Substitutions in a minibinder against an N-acetyltransferase

The starting design is a 77-residue minibinder with three helices, and it has no reliably predicted position on its target, an N-acetyltransferase. All structures and binding outcomes here are computed rather than measured.

Target sequence: MSENTETKKYFTLSNSNDGQTTSRTDLDLIKRKDATVWVMNHIFLNPDEHDPHEISLLMKQVLAYVQESGKKVWPLDPIAIKYFEKHPELNDIWYHHPFTK

Starting binder: NNMDKELEKALRKKAKEIVNALLNGKKKYTTGQIVMKLISVFTKMAVKALREDDERAVEVFEKTLGKVIEEVIKELQ

Folding the sequences together gives this model.
Amino acid sequence: MSENTETKKYFTLSNSNDGQTTSRTDLDLIKRKDATVWVMNHIFLNPDEHDPHEISLLMKQVLAYVQESGKKVWPLDPIAIKYFEKHPELNDIWYHHPFTK
Amino acid sequence: NNMDKELEKALRKKAKEIVNALLNGKKKYTTGQIVMKLISVFTKMAVKALREDDERAVEVFEKTLGKVIEEVIKELQ
Repeated sequence: MSENTETKKYFTLSNSNDGQTTSRTDLDLIKRKDATVWVMNHIFLNPDEHDPHEISLLMKQVLAYVQESGKKVWPLDPIAIKYFEKHPELNDIWYHHPFTK
Repeated sequence: NNMDKELEKALRKKAKEIVNALLNGKKKYTTGQIVMKLISVFTKMAVKALREDDERAVEVFEKTLGKVIEEVIKELQ
């Protein structure tokens, strides 16, 4: 059973018609040298049942929480990274690793 | 450097083990389900590396996962 704490937050979307989970993700609060940030873990998409816009629906809830917290977020899942890349308005809260090429 | 290459090699080995276990198991998984499982495992490892302040390992995880996903999709389709 998944429980929210000060350092762990779960997000789950479900189909209103049958109650099946359509997507889910979770955040871990991680203390770094330069900041305390949310790390966005794996995004689960139900392969049998999810909305064509499911990622945007899930992200709306996640990002509202992150914005209210006043902290940045580090997406690790390629799905989340691609979403952030397509939405430059998120650059202000996108925690970037200081290493560069 | 040698540590990055060693880590990438270990991650690829782990990914191959996961894929083989899912393909040879009793339950039949789609390519998308296999990819989601790989992402889940690798992100858990990345969080552990971040807690140990190993930022280089996180970069290796992200790069390796992307390559492995491409290889799995090509192999199974």

1. In what direction, if any, do M36R, L50R and E55D move predicted binding? Downward. Neither this mutant nor the starting design can be placed reliably on the target, so contacts cannot explain the decline. The starting design remains the current lead.

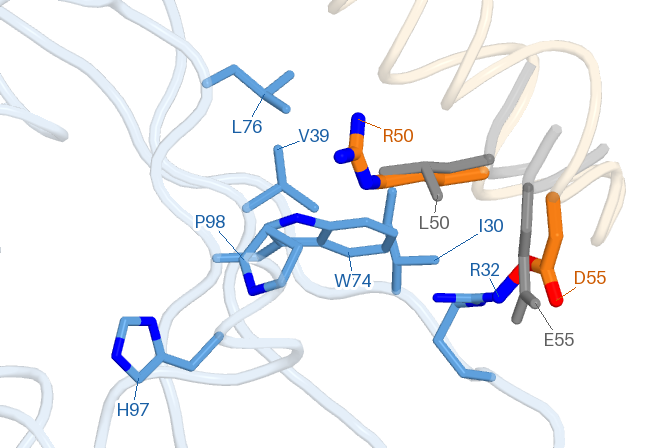
L50R and E55D near target Ile30, Arg32, Val39 and Trp74, with old side chains gray, new ones orange and target residues blue. Only one of the repeated predictions is pictured each time, with dashes for its possible hydrogen bonds; some don't hold up in repeat predictions, and the text doesn't count them.

2. Is modelled binding tighter or looser after S40D and T64I? Much tighter. The binder now takes a definite position, with its Asp40, in helix 2, forming a salt bridge to target Arg24. Binder Ile64, in helix 3, makes no lasting contact. The new charge pair plausibly anchors the complex, though isoleucine may also help by supporting the fold. Both substitutions carry forward.

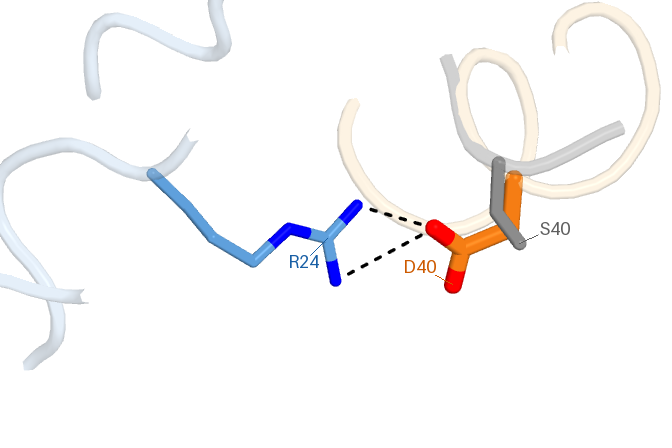
S40D beside target Arg24, with the old binder laid onto the new pose.

3. Is the binder expected to bind better with Q33E and V68I? No, worse. Neither position holds the target before or after. Elsewhere, the backbone of binder Gly32 gains a hydrogen bond to target Asp48, while binder Met36 and Val58 lose their packing against target Thr21 and Leu76, respectively. The harm appears indirect, and the current lead stays.

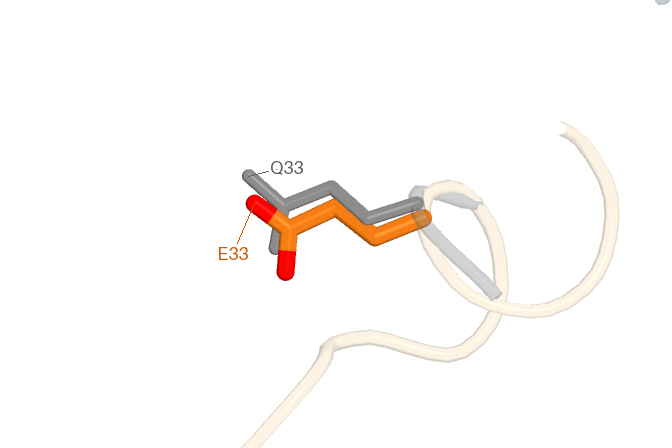
Q33E, with no target residue close enough to draw.

4. What is the predicted consequence of V35I, A57K and E59L for target engagement? Probably stronger engagement. In helix 2, binder Val35 rests against target Phe44, and the larger isoleucine also reaches Pro47. Binder positions 57 and 59 make no steady contact either way, while the binder's terminal Gln77 gains a hydrogen bond to target Asp48. Fuller hydrophobic packing may explain the gain, although no substitution is tested alone. All three join the current lead.

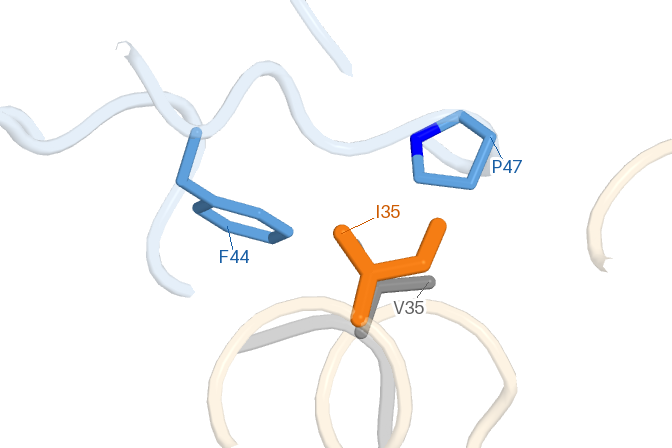
V35I beside target Phe44 and Pro47.

5. Which way, if any, do E6K, K28P and V68I shift computed binding? Sharply downward. None of these sites engages the target before or after, yet binder Ile35 loses target Pro47, and binder Glu55 loses target Arg32 and Trp74. New contacts, including Glu55 with target Phe99, apparently do not compensate. The loop proline or either other substitution may alter how the helices sit. The current lead stands.

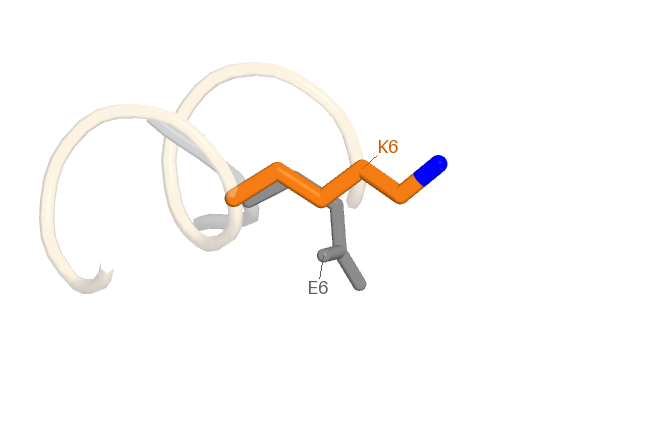
E6K, with no target residue within drawing range.

6. Do K26E and D40E tighten or loosen predicted binding? They loosen it greatly. Binder Glu40 lies against target His42 instead of pairing with Arg24, and binder Met36 also loses that arginine. The charge at 40 is unchanged, which suggests that side-chain length matters. The loop substitution K26E makes no steady contact but could contribute. Neither is kept.

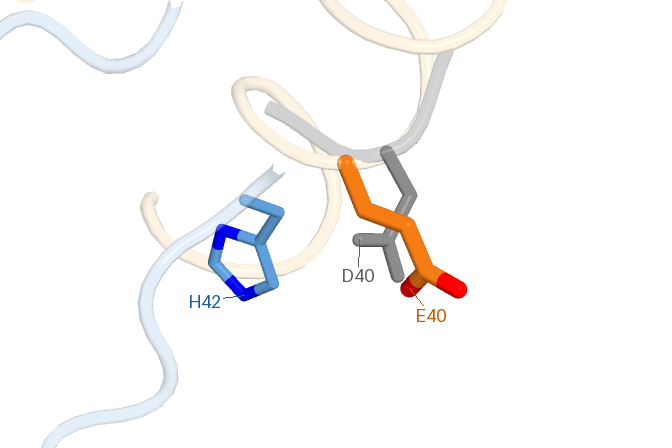
D40E beside target His42, with the old binder superposed on the new pose.

7. Does the modelled binder hold the target better with G32F and L65Y? No, far worse. In the current lead, Gly32 just grazes target Phe44, Asn46, Pro47 and Asp48, while binder Leu65 sits against target His42. The mutant has no dependable placement and is dropped. An aromatic ring may be too bulky at either site.

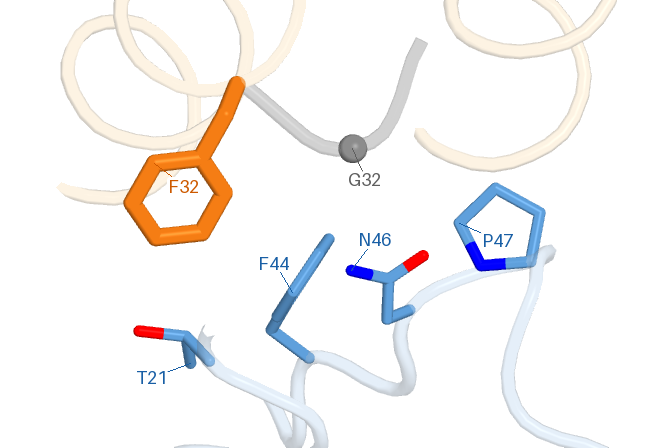
G32F near target Thr21, Phe44, Asn46 and Pro47.

8. What are T31N and E55L expected to do to engagement? Probably weaken it. Binder Glu55 forms a salt bridge with target Arg32, hydrogen-bonds to His96 and leans on Trp74. Leucine cannot make those polar bonds and meets target Phe99 instead. Binder position 31 trades packing against target Pro47 for a glancing touch on Asp48, and binder Val58, Glu62 and Gln77 also lose contacts. Either substitution could be responsible, and neither is kept.

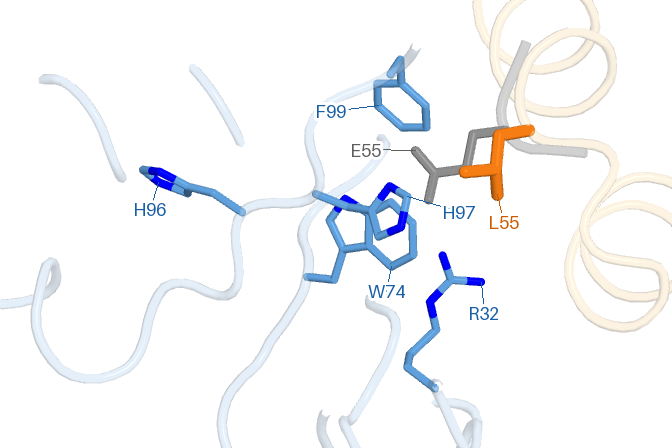
E55L among target Arg32, Trp74, His96 and Phe99.

9. In what direction, if any, do I35L, T43Q and V47N take predicted affinity? Steeply downward. Along helix 2, binder Leu35 keeps target Phe44 and Pro47, and binder Gln43 keeps target Asn41 while adding hydrogen bonds to it and the His42 backbone. Binder Asn47, however, only brushes target Asp28 and Asn41, whereas valine fits against Asp28. The added bonds may not repay the lost packing and the cost of burying polar groups. The current lead holds.

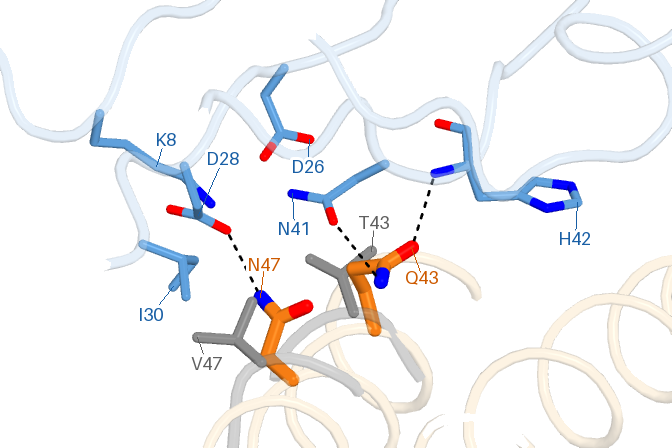
T43Q and V47N near target Asp28, Asn41 and His42.

10. Is computed binding tighter or looser after D40T, E55D and Q77M? Much looser. The current lead uses these positions for salt bridges to target Arg24 and Arg32 and a hydrogen bond to Asp48. Threonine removes a charge, aspartate shortens a reach, and methionine lacks the amide. Together these changes may explain why the mutant finds no clear position. It is set aside.

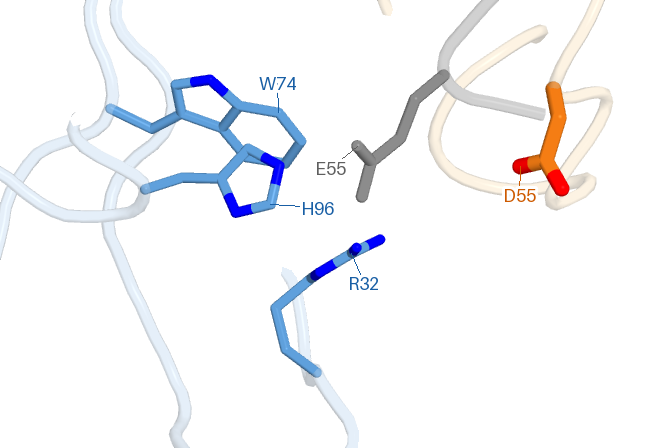
E55D near target Arg32, Trp74 and His96, with the mutant laid onto the earlier design's pose.

11. Is binding predicted to improve with K37E and M45L? No, it stays about the same. Both sites lie in helix 2 but make no lasting target contact in either design, which may be why even a charge reversal is tolerated. The current lead is unchanged.

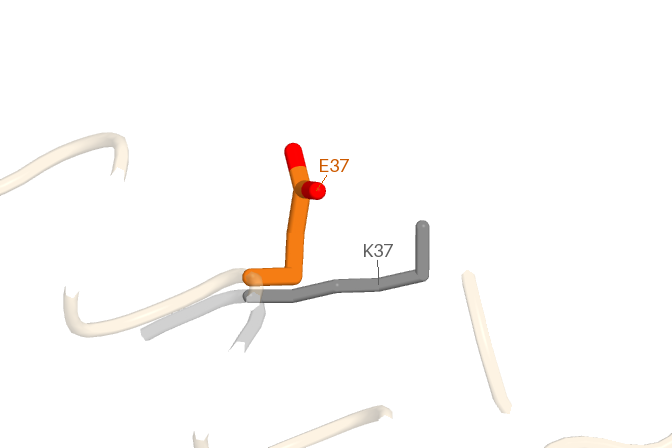
K37E, with no target residue near enough to show.

12. What follows from K27R and I64V for modelled engagement? Probably no change. Both are conservative substitutions, one in a loop and one in helix 3, and neither the old nor the new side chains hold the target. They are not carried forward.

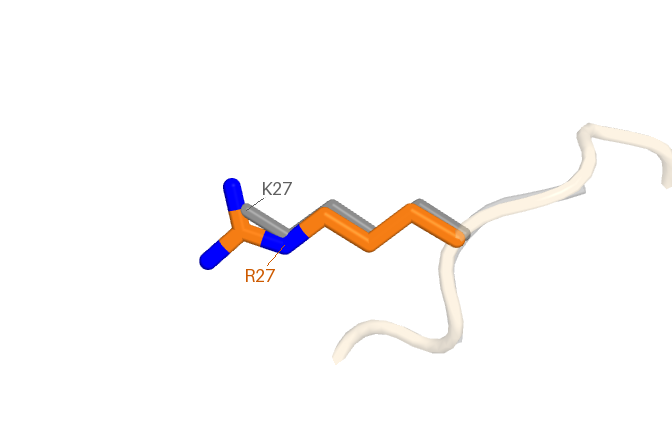
K27R, with no target residue in drawing range.

13. Which way, if any, do G32V and L50F move expected binding? Far downward. The current lead's Leu50 nestles against target Val39 and Trp74, and its Gly32 skims the target loop around Pro47. With both enlarged, the binder can no longer be placed reliably. Crowding at 32 would also fit the G32F mutant, but each comes with another substitution. The current lead stays.

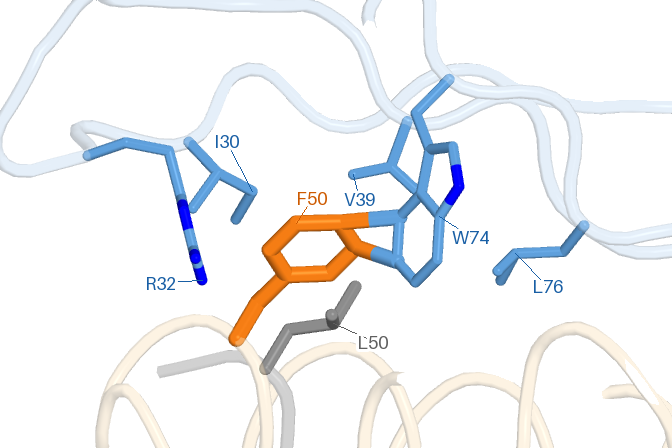
L50F near target Ile30, Val39, Trp74 and Leu76.

14. Do D40E, E62Q and I64T give tighter or looser predicted binding? Looser. Binder Glu40 and Met36 again lose target Arg24. Binder Gln62 keeps the hydrogen bond to target His42 and the contact with Leu76, but stops packing against His42 and Asp77. Binder position 64 stays off the interface. Removing a negative charge near target Asp77 seems not to offset the losses, and the mutant is dropped.

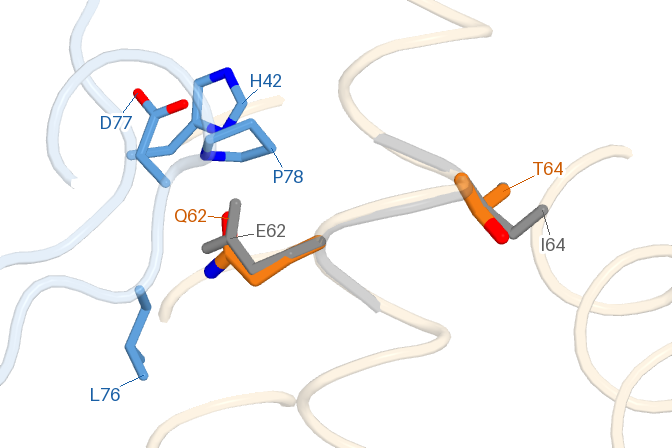
E62Q and I64T, shown with target His42, Leu76, Asp77 and Pro78.

15. Is computed binding better with V58G and I64V? No, about the same. Glycine gives up binder Val58's contact with target Leu76, while binder position 64 still has no steady partner. Binder Asp53 gains a salt bridge to target Lys33, so the lost packing may be either minor or compensated. The current lead remains.

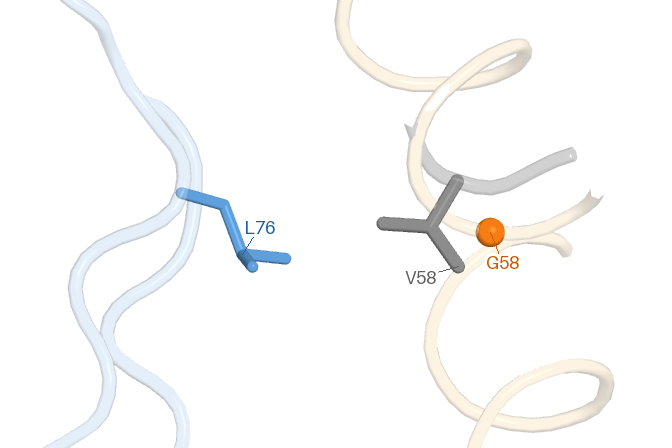
V58G beside target Leu76.

16. What consequence is predicted for engagement after E6K, R51Q and V58I? Probably much weaker engagement. Binder Gln51 meets target Ile30 as arginine does, binder position 58 shifts from target Leu76 to Trp74, and binder Gln77 loses its bond to target Asp48. These modest changes do not clearly explain so large a drop. E6K, in helix 1, also appears in the fifth mutant, but makes no steady contact and is never tested alone. None is kept.

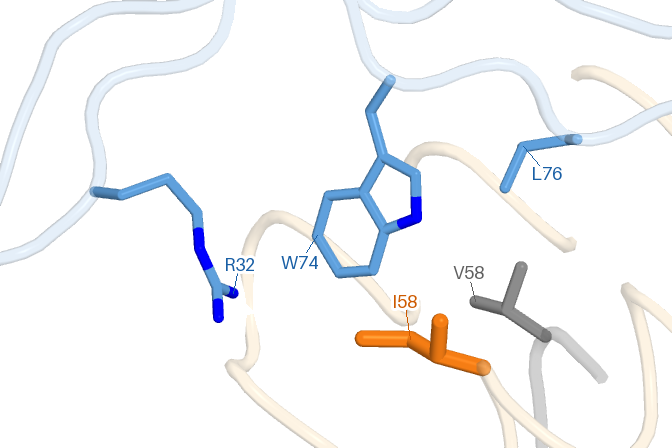
V58I near target Arg32, Trp74 and Leu76.

The best design overall is the fourth mutant, which carries V35I, S40D, A57K, E59L and T64I. It has a confidently modelled interface and is predicted to bind far better than the starting design.

Final binder: NNMDKELEKALRKKAKEIVNALLNGKKKYTTGQIIMKLIDVFTKMAVKALREDDERKVLVFEKILGKVIEEVIKELQ

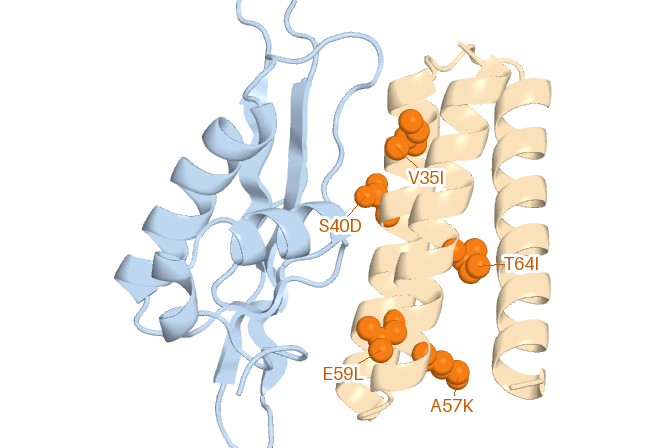
The whole final complex, with the target pale blue, the binder pale orange and side chains that differ from the start as orange spheres.

What does this target want from a binder? The predictions favor a largely hydrophobic face on helices 2 and 3, with acidic residues placed to meet the target's arginines. Binder Thr31, Ile35, Met36, Ile39, Leu65, Ile69 and Ile73 cover the target loop bearing His42, Phe44 and Pro47, while binder Leu50 covers target Val39 and Trp74. Among polar residues, they favor a short aspartate at binder position 40 for target Arg24, binder Asp53 and Glu55 for target Arg32, and hydrogen-bonding side chains at binder positions 62 and 77 for target His42 and Asp48.

The predictions also favor keeping glycine at binder position 32 and valine at 47. They weigh against aromatic bulk at 50 or 65, a longer or uncharged residue at 40, and a shorter or nonpolar one at 55, though each of these cautions rests on combined substitutions. Extra hydrogen bonds do not guarantee better predicted binding, and positions away from the interface are not always safe to change.